Our starting design is a nanobody that sits against the large ribosomal subunit protein mL49 from Gigasporaceae, covering a patch of helices and loops with all three CDRs and part of its framework. Every structure and outcome here is computed, and none has been tested by experiment.

The target sequence: MQKGSRLTTLASPVIKYVQYPYYINRTSNKSLPVYIDLKNGRTRILTILRRIEGDIQALRDDIKKDLFPKDHSTHSKVTINHTNNNVVIKGDYCFVLKKWLMDKGF

The starting nanobody: QVQLQESGGGLVQPGGSLRLSCAASGSIDDDYVVGWYRQVPGKERELVATIYGAGLTDFADSARGRFTISRGNAKNTVYLQMNNLKPEDTAVYYCWSKRIGGYGEETWGQGTQVTVSS

Predicted structure:
Amino acid sequence: MQKGSRLTTLASPVIKYVQYPYYINRTSNKSLPVYIDLKNGRTRILTILRRIEGDIQALRDDIKKDLFPKDHSTHSKVTINHTNNNVVIKGDYCFVLKKWLMDKGF
Amino acid sequence: QVQLQESGGGLVQPGGSLRLSCAASGSIDDDYVVGWYRQVPGKERELVATIYGAGLTDFADSARGRFTISRGNAKNTVYLQMNNLKPEDTAVYYCWSKRIGGYGEETWGQGTQVTVSS
């Protein structure tokens, strides 16, 4: 079974599990690669998700949809840094993001 | 599905304070994000504040520094403390919750009126 997705045999009713078009590689210590970065002299907190494979835009979109209320004010909270292929969340969402990744099976 | 009930709304003078409560019919534990929205008639609902199970809070710019959001000890109640209220805070306030990662499992309260007027 690959991490980040599950395939199960269904009896009845039919239940389908979605495989994700992305994957997160844990570190050698088996930790999720989620880090806090402090900006502007430590007054601005960013949560950084690293070691992403696959469709990073789909990952960003799922994070937006799943972790945050639907509101135009939250659309800019989750961005992609294309230089290093990291997902960046404004604020200290390290615990929330780790829990979400674990619940998805990563 | 969890049901939400707001209370604590009312009429208050500018500069005053109110504390809104959101009571859930079941546990809104660490797996939930809970928020407060408000709506002025004829306008879209706008997010005011959110709280996550780890205690992380976030606020709209209009509320930051004046409002605080907290959970009760029993994990079935969320409070919105509103200080230094202004006439533009007048709205119906709705409690909202969602299980993190859940699809289609949003729950809304019925709303409580807050009116800030001299």
């Amino acid at each position: 079974m690959q991490k980040g997705s599950r395939l199960t045999t269904l009896a009845s009713p039919v239940i389908k599990y979605v495989q994700y078009p992305y994957y997160i590689n844990r570190t050698s210590n088996k930790s999720l690669p989620v880090y806090i970065d402090l900006k502007n002299g430590r007054t601005r907190i960013l949560t950084i998700l690293r070691r992403i494979e696959g469709d990073i835009q789909a990952l960003r979109d799922d994070i937006k949809k799943d972790l945050f209320p639907k509101d135009h004010s939250t659309h800019s909270k989750v961005t992609i840094n294309h230089t290093n292929n990291n997902v960046v969340i404004k604020g200290d969402y390290c615990f929330v993001l780790k829990k979400w990744l674990m619940d998805k099976g990563f | 599905q969890v049901q939400l009930q707001e209370s604590g709304g009312g009429l208050v003078q500018p500069g005053g304070s109110l504390r809104l409560s959101c009571a859930a019919s079941g546990s809104i534990d660490d797996d939930y994000v809970v928020g407060w929205y408000r709506q002025v008639p004829g306008k879209e609902r706008e997010l005011v504040a959110t709280i996550y199970g780890a205690g992380l809070t976030d606020f709209a710019d209009s509320a930051r520094g004046r409002f605080t959001i907290s959970r009760g000890n029993a994990k079935n109640t969320v409070y919105l403390q509103m200080n230094n209220l202004k006439p533009e805070d007048t709205a119906v306030y709705y409690c909202w919750s969602k299980r993190i990662g859940g699809y289609g499992e949003e729950t809304w309260g019925q709303g409580t009126q807050v009116t800030v007027s001299s």

Numbering runs sequentially along each chain, without an antibody scheme. In CDR1, Asp31 forms a salt bridge with target Lys99 but lies near the like-charged Asp103. In CDR2, Tyr52, Ala54 and Leu56 cover target Tyr93, Phe95 and Val96, while Asp58 pairs with target Lys77. In CDR3, Lys98 and Tyr103 meet target Lys65, and the binder's Leu47, Thr50 and Trp96 gather around target Pro69. This design is our first reference, meaning the best so far, and each mutant is made from the current reference and compared with it.

We begin with asparagine in place of the binder's Lys98, which hydrogen-bonds to the backbone of target Lys65 and rests against Asp66. The mutant ranks lower, and its position on the target is uncertain. Asparagine is probably too short to reach that backbone.

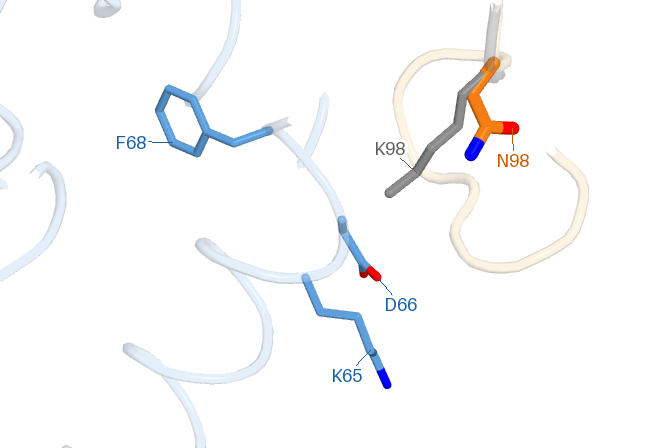
Asparagine (orange) in place of Lys98 (gray), overlaid on the reference pose, with target Lys65, Asp66 and Phe68 (blue). Each close-up shows one of several predicted models, with close polar atoms joined by dashes; some don't hold up in repeat predictions, and the text doesn't count them.

Next comes serine in place of Gly101, a CDR3 residue that grazes target Asp66 and Trp100. Predicted binding is improved, and this becomes the reference. Serine touches the same pair just as lightly, so the contacts don't explain the gain; it may steady the loop.

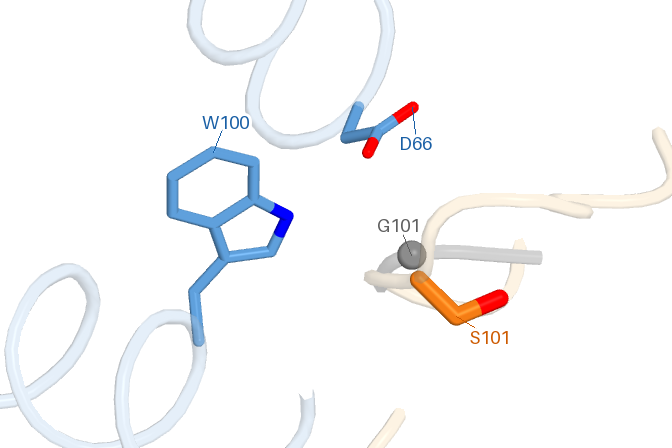
Serine in place of Gly101, beside target Asp66 and Trp100.

Now take serine in place of Asp31, the partner of target Lys99, together with glycine in place of Leu56, which lies against target Tyr93. The pair ranks far lower, with no reliable pose. Losing either the salt bridge or the hydrophobic cover could be responsible.

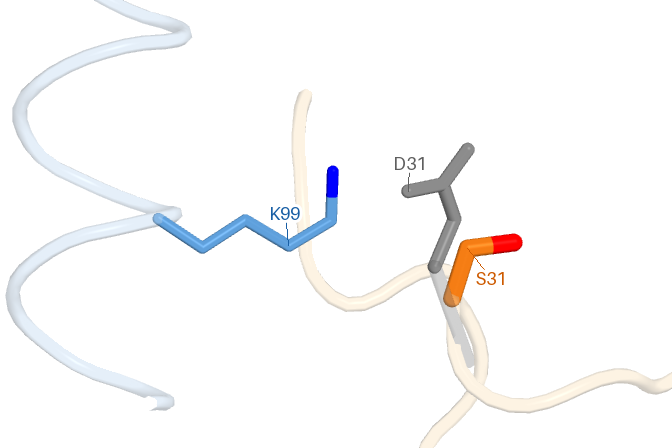
Serine in place of Asp31, overlaid on the reference pose, with target Lys99.

Back in CDR3, we have lysine in place of Ser101, which only brushes target Asp66 and Trp100. This is predicted to destabilize the complex greatly, and no clear pose emerges. Despite the acidic neighbor, a long cationic chain apparently fits poorly.

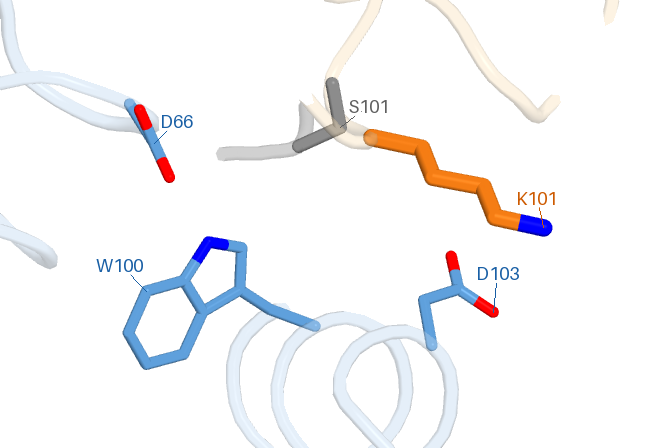
Lysine in place of Ser101, near target Asp66, Trp100 and Asp103.

What about alanine in place of that same lightly touching Ser101? It underperforms badly in silico and cannot be placed with confidence. Alanine lacks only the hydroxyl, which suggests that this group matters, although glycine managed without it.

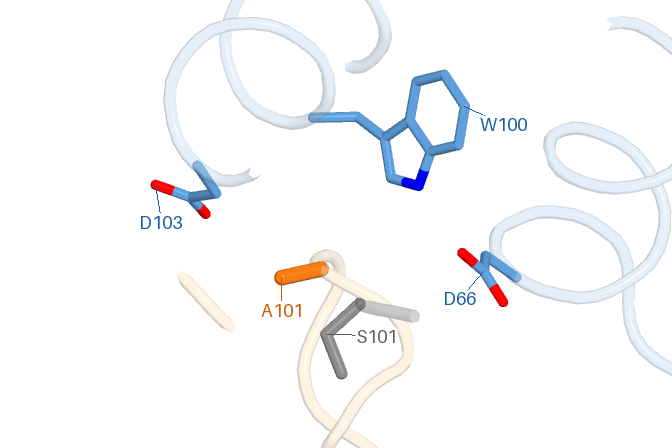
Alanine in place of Ser101, with target Asp66, Trp100 and Asp103.

Leucine in place of Ser101 puts a hydrophobic group where serine skims target Trp100. The mutation is computed to be strongly unfavorable, leaving the pose unresolved. A nearby aromatic ring does not seem to make this spot a hydrophobic pocket.

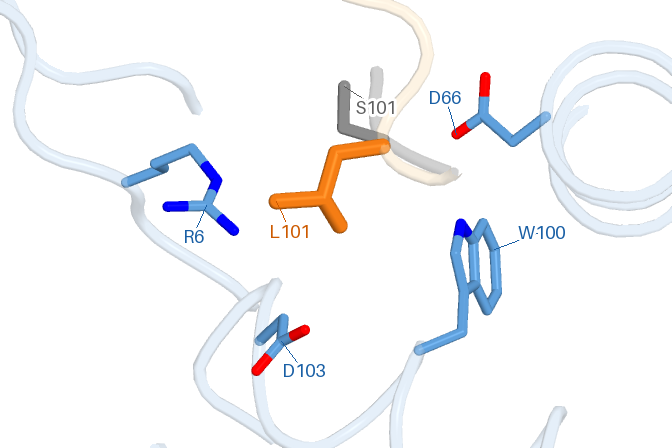
Leucine in place of Ser101, among target Arg6, Asp66, Trp100 and Asp103.

In CDR2, consider phenylalanine in place of Leu56, which leans on target Tyr93. Predicted binding is sharply reduced. We have no trustworthy pose to inspect, but the rigid ring may be too bulky for the space.

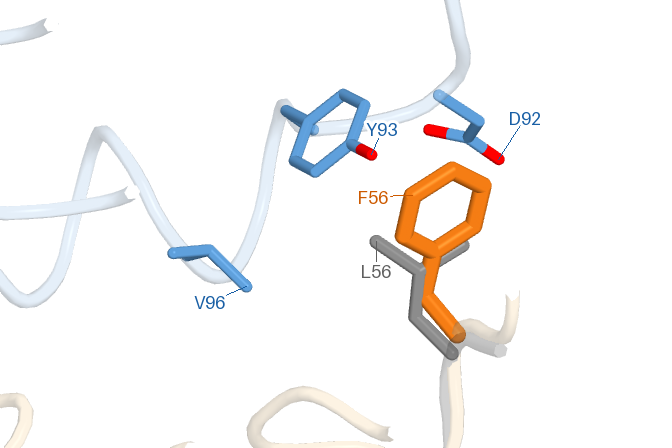
Phenylalanine in place of Leu56, overlaid on the reference pose, with target Asp92, Tyr93 and Val96.

The next mutant has glycine in place of Ala54 and valine in place of Leu56, residues that contact target Phe95 and Tyr93, respectively. It ranks higher, and both mutations are carried forward. Val56 keeps the contact with target Tyr93, while Gly54 hardly reaches Phe95. The binder's Asp30 now meets that ring, and its Leu47 and Thr50 engage target His72, though links to target Lys70 and Lys77 and one contact with Pro69 disappear. The smaller residues may let the nanobody settle differently, but we can't credit either alone.

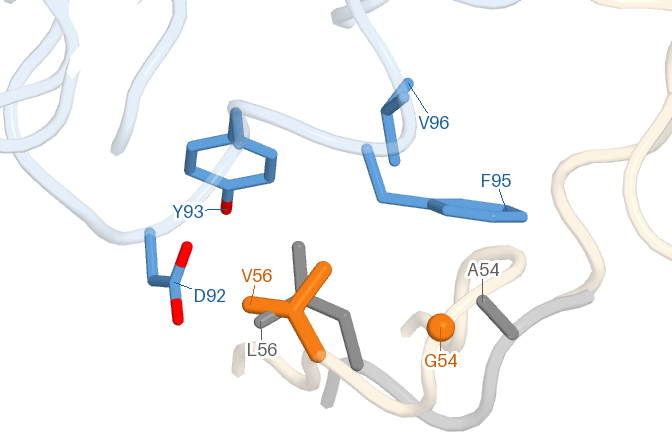
Glycine in place of Ala54 and valine in place of Leu56, with target Asp92, Tyr93, Phe95 and Val96.

Now we have asparagine in place of both Asp31, still paired with target Lys99, and Gly54, at the edge of target Phe95. This combination is computed to be unfavorable. Asn54 lies against the ring, but Asn31 scarcely touches the lysine. The binder's Ile100 also loses contacts with target Leu67 and Trp100, and its Asp58 loses a bond to target Ser73. Those losses plausibly outweigh the added packing.

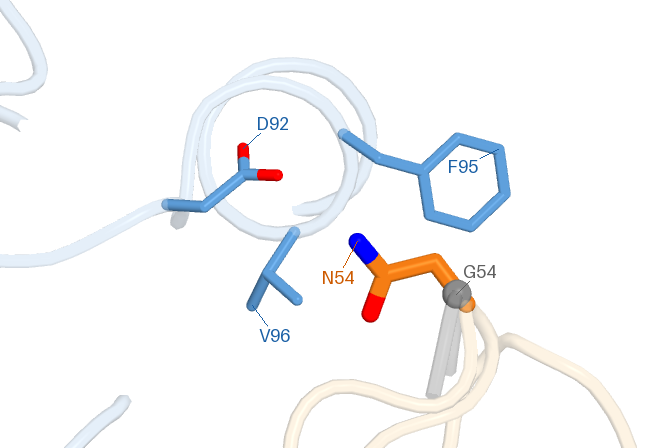
Asparagine in place of Gly54, beside target Asp92, Phe95 and Val96.

Another pair puts isoleucine in place of Gly53, which grazes target Phe95 and Val96, and glutamine in place of Lys98, here bonded to the backbone of target Asp66. The mutant ranks far below the reference and has no dependable pose. Crowding in CDR2, a lost backbone bond, or both could account for that.

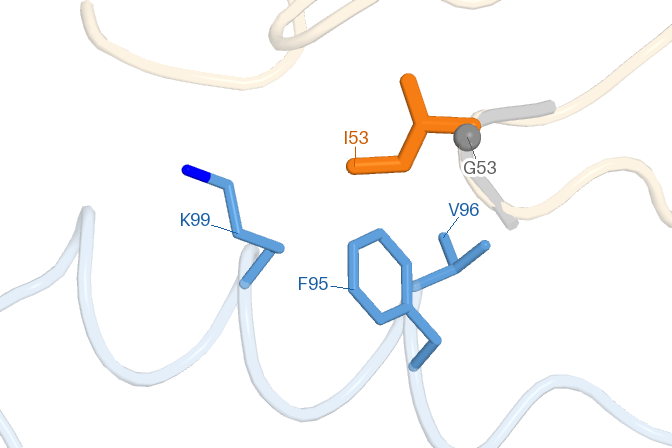
Isoleucine in place of Gly53, overlaid on the reference pose, with target Phe95, Val96 and Lys99.

Here is serine in place of Asp31 on its own, removing the charge that attracts target Lys99 and opposes Asp103. It outperforms the reference in silico and takes over that role. Ser31 hydrogen-bonds to target Asp103, and the binder's Asp30, Val56 and Ser101 gain contacts with target Lys99, Val96 and Lys104, respectively. Turning a repulsion into a hydrogen bond seems worth more than the salt bridge. That casts suspicion on Gly56 in the earlier double mutant, although the background has since changed.

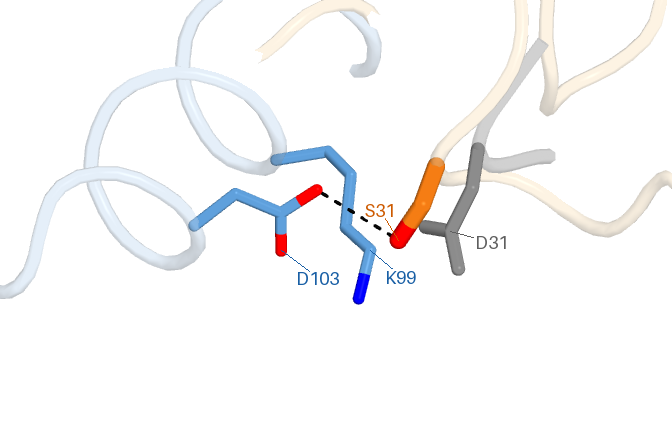
Serine in place of Asp31, with target Lys99 and Asp103.

From there, take asparagine in place of Ser31, the partner of target Asp103, and isoleucine in place of Val56, which touches target Tyr93 and Val96. Predicted binding is reduced. Ile56 keeps both contacts, but Asn31 makes no hydrogen bond. The binder's Arg99 and Ser101 bond to target Asp103 instead, while its Leu47 and Tyr103 let go of target Pro69 and Tyr20. Either larger side chain might be nudging the interface out of register.

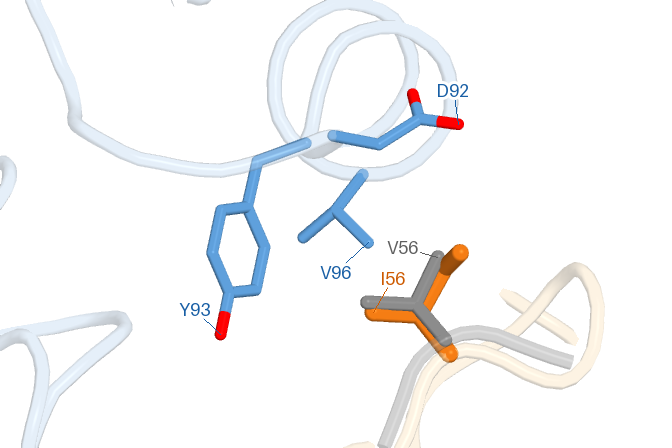
Isoleucine in place of Val56, near target Asp92, Tyr93 and Val96.

Next we combine aspartate in place of Ser31, facing target Asp103, with serine in place of Asp58, which rests on target His72 and hydrogen-bonds to Ser73. This is predicted to destabilize the complex severely. The nanobody adopts a different pose, where Asp31 has no consistent partner and Ser58 just reaches target Lys99. Renewed repulsion and a lost hold on the target loop may both contribute.

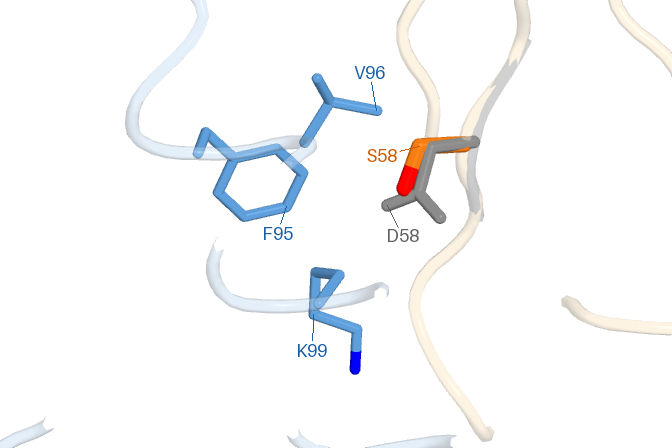
Serine in place of Asp58, with the reference overlaid on the mutant's pose, near target Phe95, Val96 and Lys99.

Consider asparagine in place of Tyr52. This tyrosine hydrogen-bonds to the target's His72 and Leu67 backbone and nestles among its Phe68, Tyr93 and Val96. The mutant underperforms by a wide margin in silico, with no convincing placement. A small amide presumably can neither fill that space nor reach those partners.

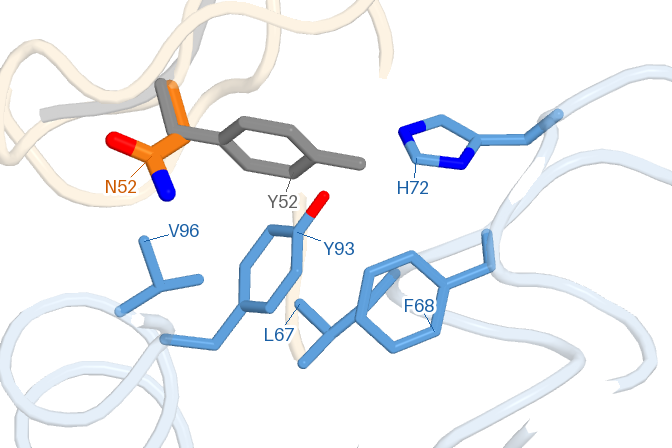
Asparagine in place of Tyr52, overlaid on the reference pose, with target Leu67, Phe68, His72, Tyr93 and Val96.

Then comes phenylalanine in place of Ile100, which contacts target Leu67, Lys99 and Trp100 and bonds to that tryptophan through its own backbone. This one ranks lower. Phe100 keeps the bond and trades target Lys99 for Val96, but the binder's Val56 loses that same valine, and its Lys98 and Ser101 lose bonds to target Asp66 and Lys104. The ring seems to fit at its neighbors' expense.

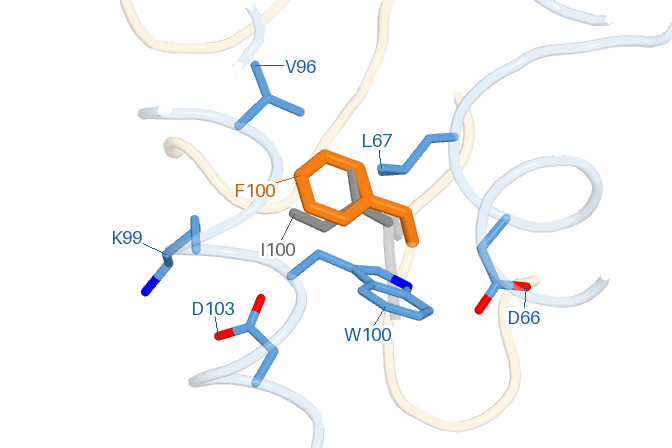
Phenylalanine in place of Ile100, among target Leu67, Val96, Lys99 and Trp100.

Now put tyrosine in place of both Lys98, which bonds to the backbone of target Lys65 and Asp66, and Ile100, seated against target Leu67, Lys99 and Trp100. The result is computed to be highly unfavorable, and the pose is uncertain. Two large rings may overcrowd CDR3, and the lysine's amine is gone as well.

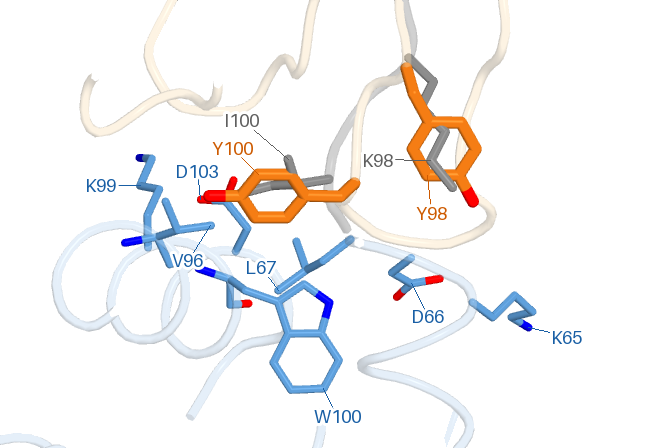
Tyrosine in place of Lys98 and Ile100, overlaid on the reference pose, with target Lys65, Asp66, Leu67 and Trp100.

The following mutant carries tyrosine in place of Asp30, which touches target Phe95 and Lys99, and arginine in place of Ser101, now against target Asp103 with its backbone bonded to target Lys104. Predicted binding is greatly reduced, and no pose is well supported. Added bulk at either site could be the cause.

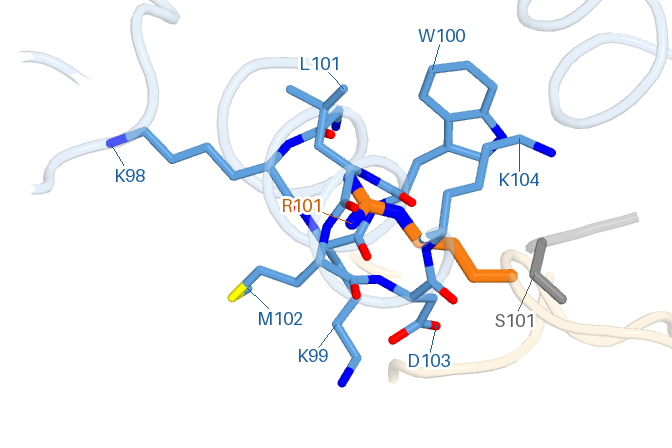
Arginine in place of Ser101, overlaid on the reference pose, with target Lys99, Trp100, Asp103 and Lys104.

Histidine in place of Ser101 alters that same neighbor of target Asp103 and Lys104. The mutant underperforms in silico. His101 lies against both but lacks the backbone bond, while the binder's Lys98 loses contacts with target Lys65 and Asp66, and its Leu47 leaves target Pro69. Making room for the ring probably shifts the loop.

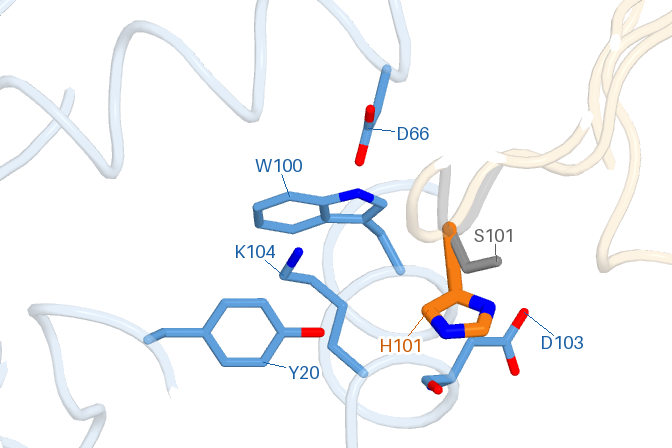
Histidine in place of Ser101, near target Asp66, Trp100, Asp103 and Lys104.

And arginine alone in place of Ser101, beside target Asp103 and Lys104? It ranks far lower, without a credible pose. As with lysine, the long charged chain seems hard to accommodate, and it could by itself explain the result when paired with Tyr30.

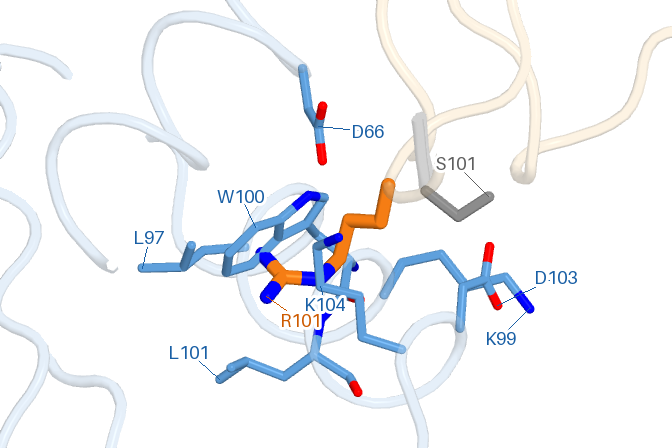
Arginine in place of Ser101, overlaid on the reference pose, with target Asp66, Trp100, Asp103 and Lys104.

The best design of the series therefore has serine in place of Asp31, glycine in place of Ala54, valine in place of Leu56 and serine in place of Gly101. It ranks far higher than the start, and its interface is predicted with confidence.

Its sequence: QVQLQESGGGLVQPGGSLRLSCAASGSIDDSYVVGWYRQVPGKERELVATIYGGGVTDFADSARGRFTISRGNAKNTVYLQMNNLKPEDTAVYYCWSKRISGYGEETWGQGTQVTVSS

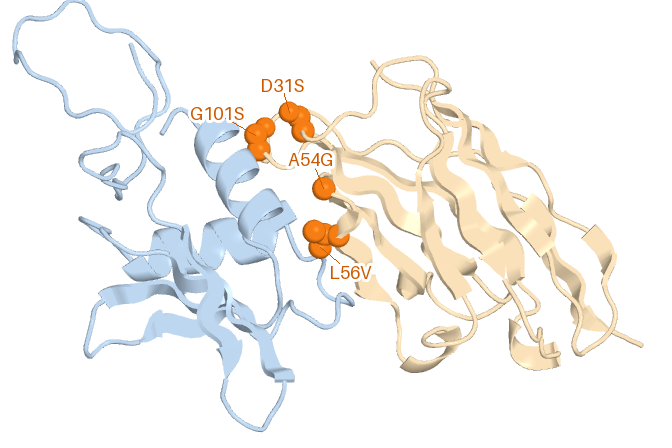
The whole final complex, with the target pale blue, the binder pale orange and the side chains that differ from the start as orange spheres.

So what does this target want from a binder? At the center, the predictions favor tyrosine at binder position 52, supplying both packing and hydrogen bonds, and isoleucine at 100, against target Leu67 and Trp100. They favor lysine at 98, long enough to reach the backbone of target Lys65 and Asp66. Glycine at 54 and valine at 56 do well as a pair, and the binder's Asp58 holds the target loop at His72 and Ser73, though it is never varied alone. Beside target Asp103, the preferred residue at both 31 and 101 is serine, which is small, polar and uncharged.

The predictions argue against a negative charge at binder position 31, shorter side chains at 52 or 98, and aromatic rings at 56 or 100. At 101 they disfavor bulky or positively charged residues, and even alanine, so a nearby acid on the target is not reason enough to add a basic side chain.